Student: A tryptophan sits on a strand at the heart of this site, on the But2 C-terminal domain-containing protein (ubiquitin 3 binding protein) from Stachybotrys. How does an 88-residue minibinder meet it?

Target: MRLTAIILTLAGSALALPVAEPIEPAFTAVTHSGSGCPQDTSVESIDGGKSYKIHGFSSRAPGPDTTQNCALHLNAGGQSKLQLSLKHATVRAHGYFPSGAGLTYYLTNFWTSQPANTGTTTGTWTNSGGTINGPLVVEIEVPADERVWSKCGETDIMNPNFRVVLQDTGYYGTRNSLVTTETLTYVWREC

Starting binder: MKEKATGYWAILEEDVDDDGRKTTKAILVTRIKRNGKVRFYVYKFEYYYDDDDDDDYEYFYEGDDEDIDLEEAKKKVDDDILRKVLSR

Modelled complex:
Amino acid sequence: MRLTAIILTLAGSALALPVAEPIEPAFTAVTHSGSGCPQDTSVESIDGGKSYKIHGFSSRAPGPDTTQNCALHLNAGGQSKLQLSLKHATVRAHGYFPSGAGLTYYLTNFWTSQPANTGTTTGTWTNSGGTINGPLVVEIEVPADERVWSKCGETDIMNPNFRVVLQDTGYYGTRNSLVTTETLTYVWREC
Amino acid sequence: MKEKATGYWAILEEDVDDDGRKTTKAILVTRIKRNGKVRFYVYKFEYYYDDDDDDDYEYFYEGDDEDIDLEEAKKKVDDDILRKVLSR
Repeated sequence: MRLTAIILTLAGSALALPVAEPIEPAFTAVTHSGSGCPQDTSVESIDGGKSYKIHGFSSRAPGPDTTQNCALHLNAGGQSKLQLSLKHATVRAHGYFPSGAGLTYYLTNFWTSQPANTGTTTGTWTNSGGTINGPLVVEIEVPADERVWSKCGETDIMNPNFRVVLQDTGYYGTRNSLVTTETLTYVWREC
Repeated sequence: MKEKATGYWAILEEDVDDDGRKTTKAILVTRIKRNGKVRFYVYKFEYYYDDDDDDDYEYFYEGDDEDIDLEEAKKKVDDDILRKVLSR
């Protein structure tokens, strides 16, 4: 009986030791702003600050909402001898795009203590097939030379801003029960 | 440098489940070019909505969170679908 309990305890303890996992950022506060997530709309943090449901995100062309953005304001805890940056954003939403239509995307980021140090990653996404009307994923990898880094060991606010500009006719955003979800990944470096 | 992505979205299967709901299985293949390098993302979706009501549909999402090269894309995607994103 005690040997069985000891074995279960040792198995649990062994899982804690040789894991070479990245350090997860700690987020203590999350706010948002932007035409695609105004203050009166819901942005819901899930998965410990890795993912955000942006209920109000809705970009539509033609019309006044061809461009939409959502900036997240993330109070990220510092780690001794480390600097933090944004590595990747994955956005999952509903998309409607006739053949040849698409969007331009922007991911702009800065740290509140260093507002002049801003990085922007941009690209285009174009539909090469027939009409899309369903789930659509936009992938944004921040290249190393576009990354902006927190100050060494410091807690600070990260401000990632996702923007879309529809190129012609289309829709990208929350529709029905498919809520726009932004998943962020991060990278640490020694300082 | 600006990324250039080309996406191909295809319906793989449309059916009606036991409850009379239309079900759709689809694939999204995205080819991304930057600085002469080419990477791929592949996502599969399975979704449905109830009768005439578009307000409440569920979907299952399968895909890699990391980009893959052409050789790995060939293992995950039928040649005819992959060819659609390999535009000249």

Tutor: That is the target's W125. The binder's first strand pairs with the target's backbone from T122 to S128, while its other strands cover P135, V137 and E139. All structures and binding outcomes here are predictions, with no measurements behind them. Mutations are always in the binder, and each mutant is compared with the parent, the best design so far.

Student: Take K4M, I32G and K84R. The old residues only graze the target's T124, E139 and S128, respectively. Stronger binder, weaker binder or no change?

Tutor: Much weaker, by prediction, and the model finds no reliable placement. Such faint contacts don't explain that, though glycine may destabilize the binder's second strand.

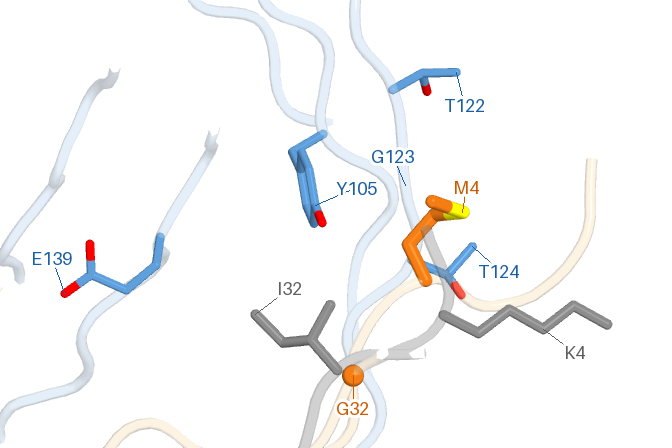
K4M and I32G overlaid on the parent's pose near T124 and E139, with old side chains gray, new ones orange and target residues blue. Here and below, any dashes link polar atoms that lie close in one sampled model; the discussion ignores those that don't recur across predictions.

Student: What is the expected effect of A5M, D54Y and Y59W? A5 pairs with the target strand and touches W125, D54's backbone bonds to N176, and Y59 rests on P135 and L178.

Tutor: They are expected to diminish binding greatly, leaving no dependable pose. All three add bulk, but I can't single one out.

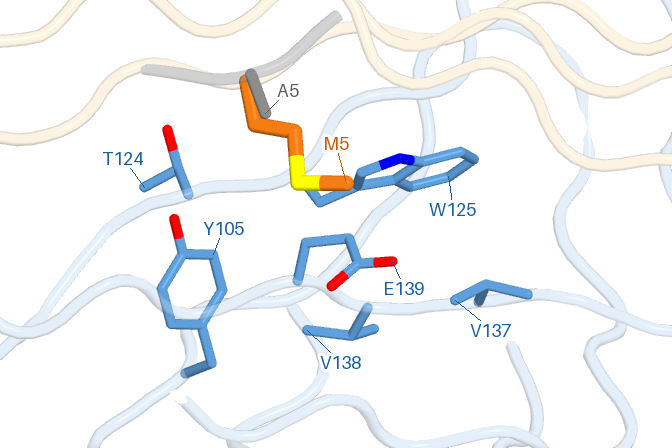
A5M overlaid on the parent's pose near Y105, T124 and W125.

Student: Assume Y41F and K84L, where Y41 lies against the target's E139 and K84 brushes S128. Is binding predicted to drop?

Tutor: Yes, it is. F41 keeps E139 and adds H88, L84 still brushes S128, and the binder's D55 and D56 gain polar contacts with the target's R175–S177 loop. The contacts don't account for the drop.

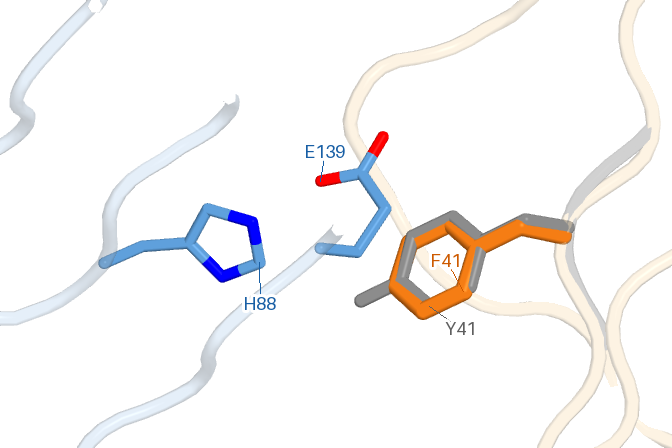
Y41F beside the target's H88 and E139.

Student: How does binding shift with R34M and Y47R? R34 touches the target's P143, and Y47 its P135.

Tutor: Sharply downward in the prediction, with no trustworthy pose. Aromatic rings stack well on proline, so a flexible, charged arginine may serve poorly at 47, though R34M could contribute.

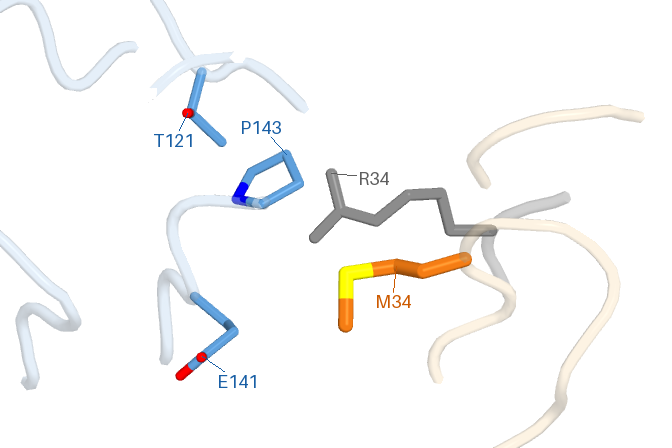
R34M overlaid on the parent's pose near T121, E141 and P143.

Student: Y43 covers the target's V137 and hydrogen-bonds to E139, while F45 covers P135 and V137. Does Y43F with F45N bind more tightly?

Tutor: No, predicted binding is far weaker and the placement uncertain. One mutation removes a hydrogen-bonding hydroxyl and the other puts a small polar group over a hydrophobic patch. Either could be costly.

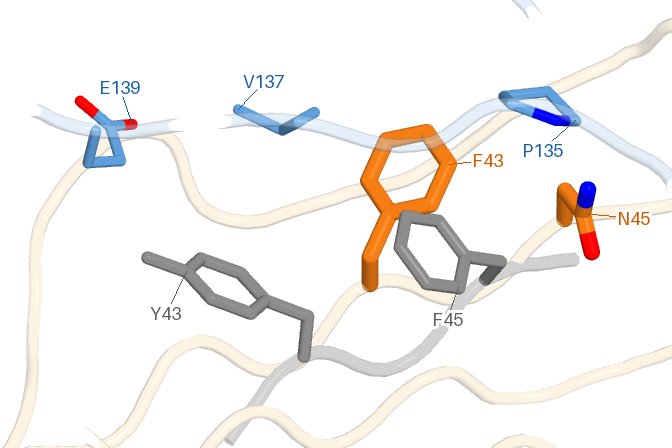
Y43F and F45N beside the target's P135, V137 and E139.

Student: Is binding better with A5K, L28H and D56E? A5 touches the target's W125, L28 meets L136 and V137, and D56 skims S177.

Tutor: No, it is modelled as far worse, without a settled pose. Bringing a charge and a polar ring onto largely hydrophobic surface is a plausible cause.

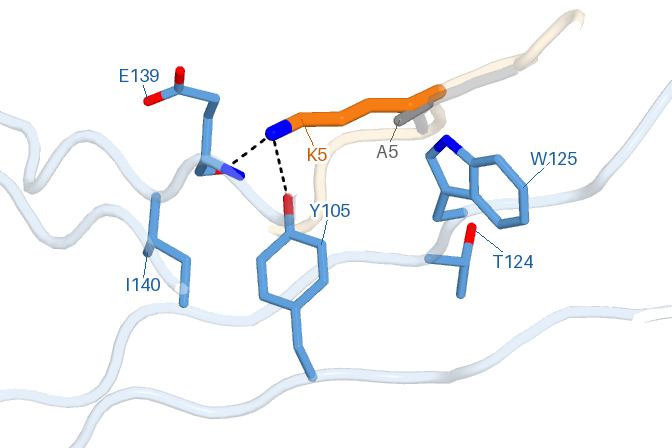
A5K overlaid on the parent's pose near Y105, W125 and E139.

Student: Which bin for R34L and Y61D? R34 touches the target's P143, and Y61 both leans on and hydrogen-bonds to R92.

Tutor: No change is predicted, and the parent stays. L34 has no lasting contact, while D61 forms a salt bridge with R92. Charge pairing may substitute for the ring, and the P143 contact seems dispensable.

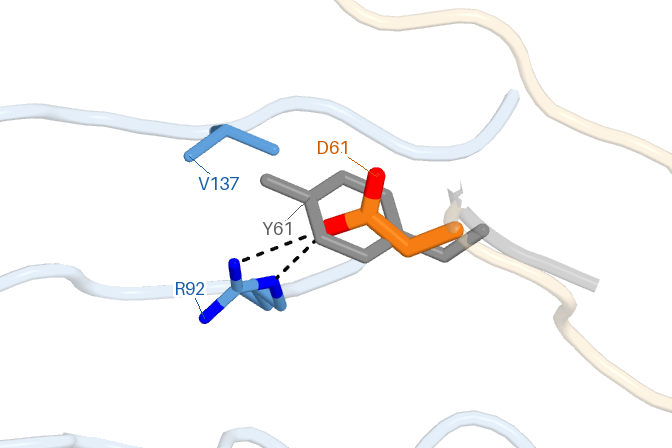
Y61D beside the target's R92 and V137.

Student: What should I expect from A5H and D55E? A5 pairs with the target's T124 and T126 and touches W125, while D55 grazes N176 and S177.

Tutor: They are expected to enhance binding, so this mutant becomes the parent. H5 keeps the backbone pairing, nestles against Y105, T124 and W125, and hydrogen-bonds to Y105. E55's backbone bonds to N176, and the binder's L28 now reaches W125. A compact polar ring seems suited to these aromatic neighbors, though the two mutations share the credit.

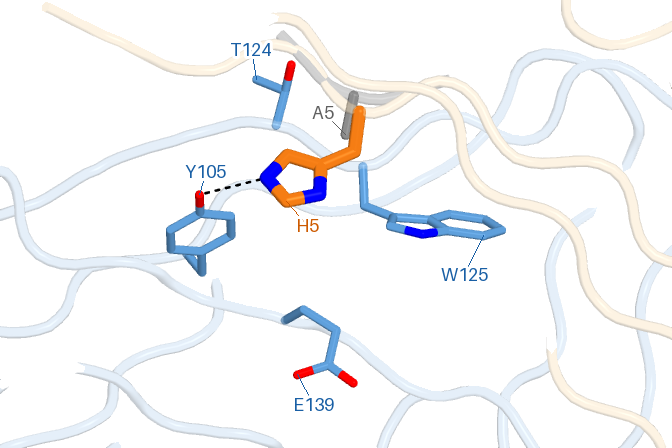
A5H beside the target's Y105, T124 and W125.

Student: Assume K2T, H5A and F45Y. K2 lies along the target's T122 and G123, H5 has those contacts, and F45 covers P135 and V137. Does predicted binding drop?

Tutor: Yes. A5 loses Y105 and the side-chain contact with T124, T2 makes only faint contact, and Y45 loses V137. That fits a useful histidine without isolating it.

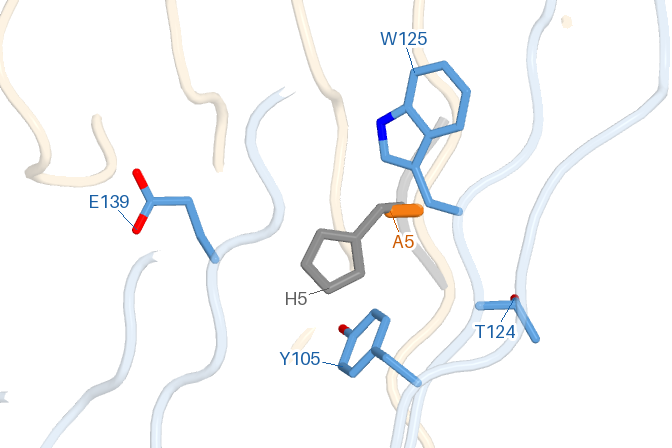
H5A beside the target's Y105, T124 and W125.

Student: How does binding shift with E3T, T6V and Y47W? E3 pairs with the target's T122 and T124, T6 skims T126 and S128, and Y47 rests on P135.

Tutor: Upward, by prediction, and all three carry forward into the new parent. Each keeps much the same contacts. Elsewhere, the binder's W9 adds N133 and its Y59 gains P135 and a bond to N176's backbone, while E55 and Y57 lose their bonds to that loop. Threonine and valine favor strands, and tryptophan offers proline a broader face, so either effect may help.

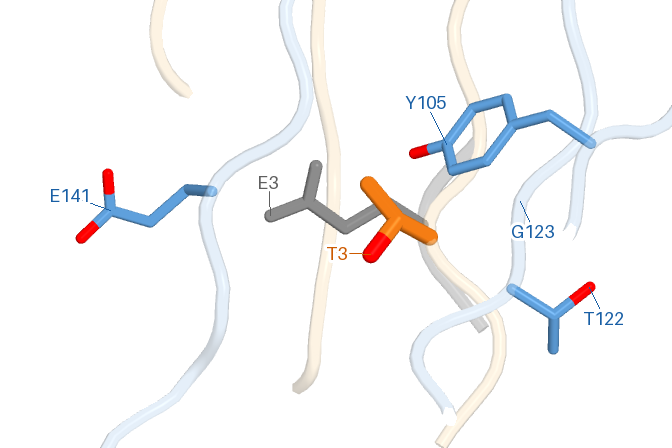
E3T beside the target's Y105, T122 and G123.

Student: Does G7D with L28F and I32M bind more tightly? G7 pairs with the target's T126 and S128, L28 meets W125, L136 and V137, and I32 grazes E139.

Tutor: No, computed binding is far weaker, with no credible pose. Aspartate may crowd the strand pairing, and phenylalanine may fit poorly beside W125.

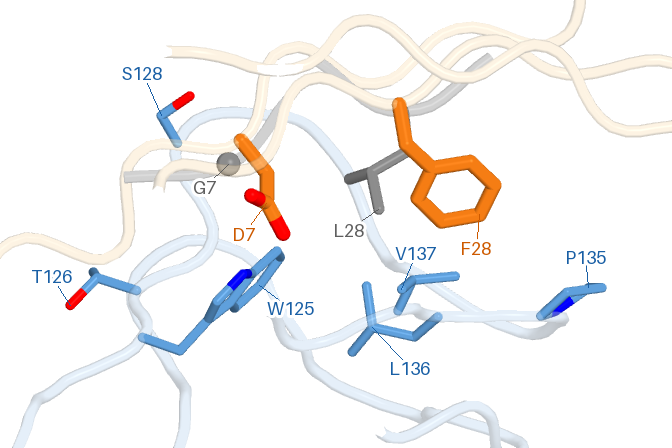
G7D and L28F overlaid on the parent's pose near W125, T126, L136 and V137.

Student: Is binding better with M1D, Y43W and K84P? M1 brushes the target's T122 and E146, Y43 holds V137 and E139, and K84's backbone bonds to S128.

Tutor: No, it is predicted to be much worse, and the complex is poorly defined. Tryptophan lacks the hydroxyl that suits E139, and proline could disrupt the binder's second helix.

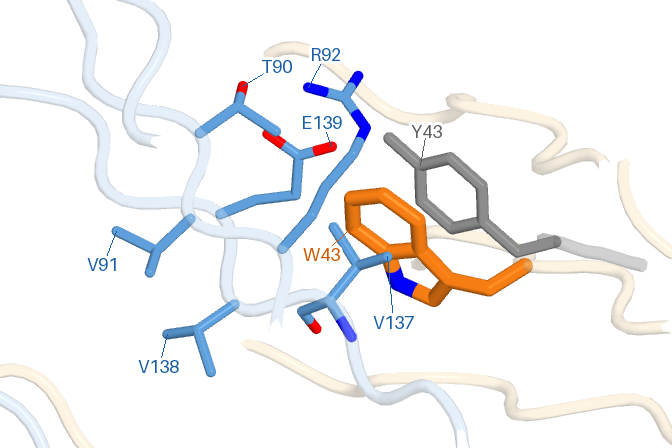
Y43W overlaid on the parent's pose near R92, V137 and E139.

Student: Which bin for K2A, W9Q and Y57F? K2 runs along the target's T122 to T124, W9 covers I132 to G134 and bonds to P135's backbone, and Y57 touches N176.

Tutor: No predicted change, so the parent stays. A2 keeps only T122 and Q9 only I132, while F57 keeps N176, adds L178 and bonds through its backbone to S177. Either the lost contacts matter little or F57 compensates.

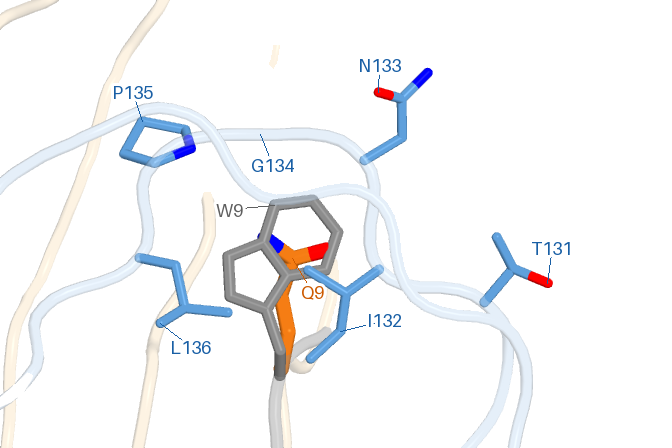
W9Q beside the target's I132, N133, G134 and P135.

Student: What is the expected effect of I32K, Y41W and Y59N? I32 grazes the target's E139, Y41 lies against it, and Y59 covers P135 and L178 and bonds to N176's backbone.

Tutor: They are expected to diminish binding greatly. The binder shifts, none of the new residues holds a contact, and its Y43 and Y61 let go of E139 and R92. Changing rings on neighboring strands may unseat the sheet.

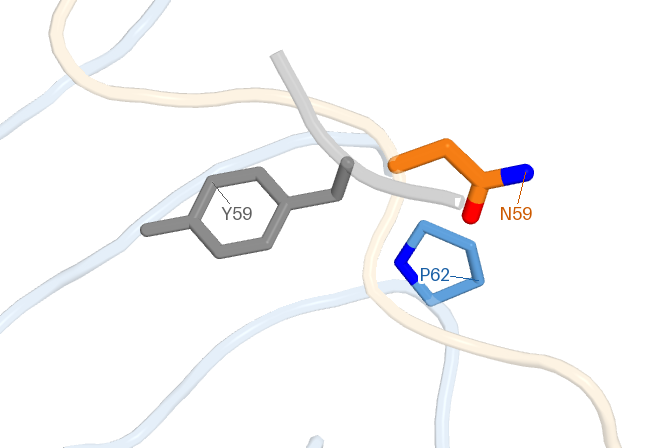
Y59N near the target's P62, with the parent overlaid on the mutant's pose.

Student: Assume Y8F and F45A, where Y8 touches the target's G129 and F45 covers P135 and V137. Is a drop predicted?

Tutor: Yes, a large one. F8 only skims W125 and N127 to G129, while A45 loses V137 and hardly reaches P135. The likelier cause is uncovering that hydrophobic patch, though Y8F may contribute.

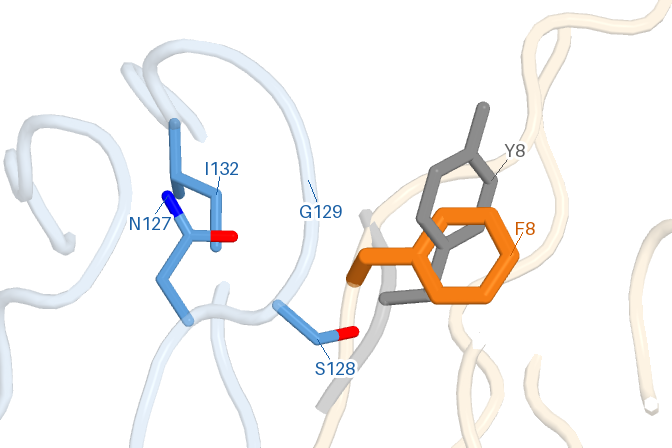
Y8F beside the target's N127, S128, G129 and I132.

Student: How does binding shift with G7S, D56R and Y57H? G7 pairs with the target's T126 and S128, D56 brushes S177, and Y57 touches N176.

Tutor: Downward, in the model. S7 keeps the pairing and hydrogen-bonds to W125, but the binder's L28 loses that tryptophan. R56 makes no steady contact and H57 only faint ones. Even a small side chain at 7 may compete with L28, or the looser loop may be responsible.

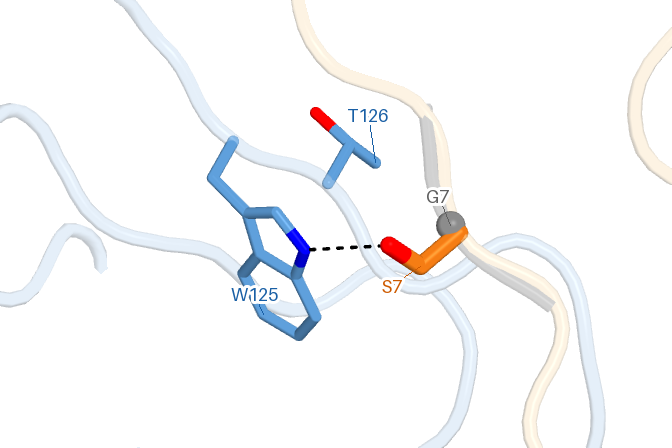
G7S beside the target's W125 and T126.

Student: Does Y59F with Y61R and K84L bind more tightly? Y59 covers the target's P135 and L178 and bonds to N176, Y61 leans on R92, and K84's backbone bonds to S128.

Tutor: No, predicted binding is weaker. F59 keeps its packing and adds R92, but loses the hydrogen bond, as does L84. R61 makes no lasting contact, plausibly because R92 repels it, whereas aspartate there paired with R92.

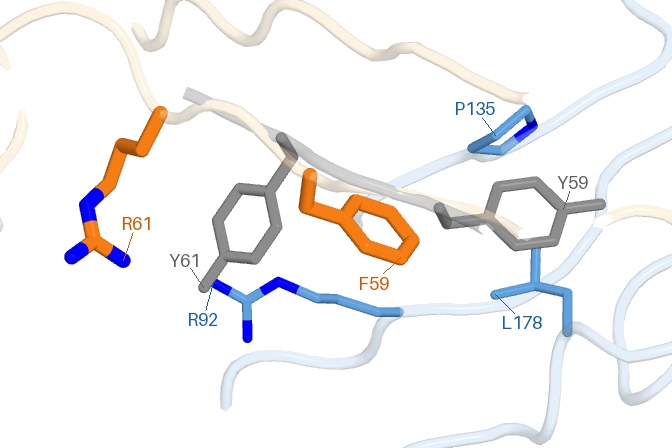
Y59F and Y61R near R92, P135 and L178, with the parent overlaid on the mutant's pose.

Student: Is binding better with K4F, L28F and Y57M? K4 grazes the target's T124, L28 meets W125, L136 and V137, and Y57 touches N176.

Tutor: No, far worse by prediction. F4 and F28 keep the same partners, M57 only brushes S177, and the binder's Y59 loses its N176 bond. These small changes hardly explain the loss, although L28F appears in both this mutant and an earlier poor one.

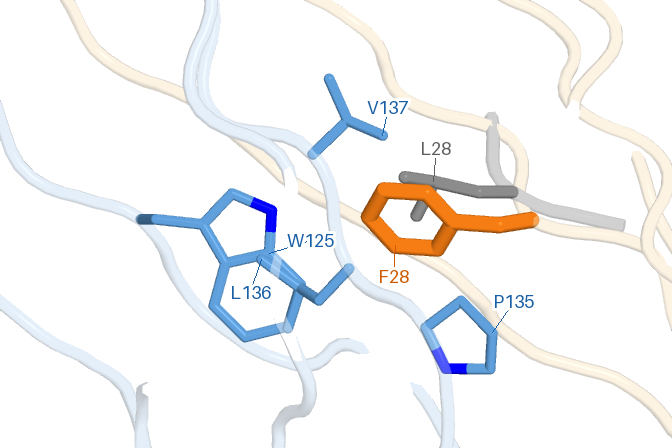
L28F beside the target's W125, P135, L136 and V137.

Student: Which design is best overall?

Tutor: The one carrying E3T, A5H, T6V, Y47W and D55E. It is predicted to bind better than the start, with a confidently modelled interface.

Final binder: MKTKHVGYWAILEEDVDDDGRKTTKAILVTRIKRNGKVRFYVYKFEWYYDDDDDEDYEYFYEGDDEDIDLEEAKKKVDDDILRKVLSR

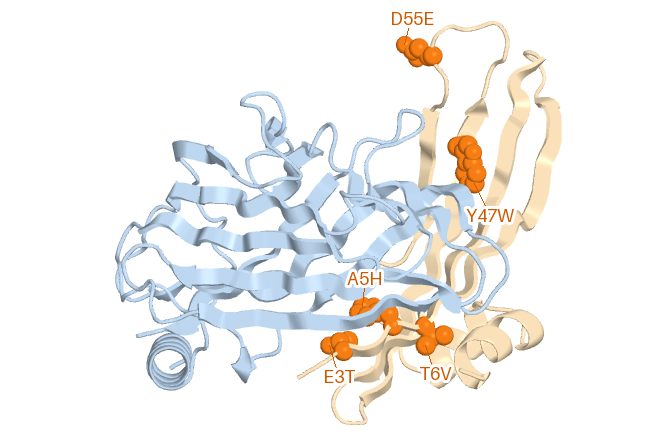
The final complex, with the target pale blue, the binder pale orange and side chains that differ from the start as orange spheres.

Student: So what does this target want from a binder?

Tutor: The predictions favor a strand paired with the target's T122 to S128 through binder positions 3, 5 and 7, with histidine at 5 against Y105 and W125, glycine at 7, and leucine at 28 over W125, L136 and V137. They also favor aromatic cover from the binder: F45 on P135 and V137, W47 and Y59 on P135, and Y41 and Y43 at E139, with Y43 supplying a hydrogen bond. Opposite the target's R92, tyrosine or aspartate seems acceptable at 61, and binder positions 2, 9 and 34 appear more forgiving.

They disfavor side chains at 7, extra bulk at 28, small residues at 45, replacing Y43, and positive charge at 5, 47 or 61. Because the mutations came in groups, each preference remains an inference.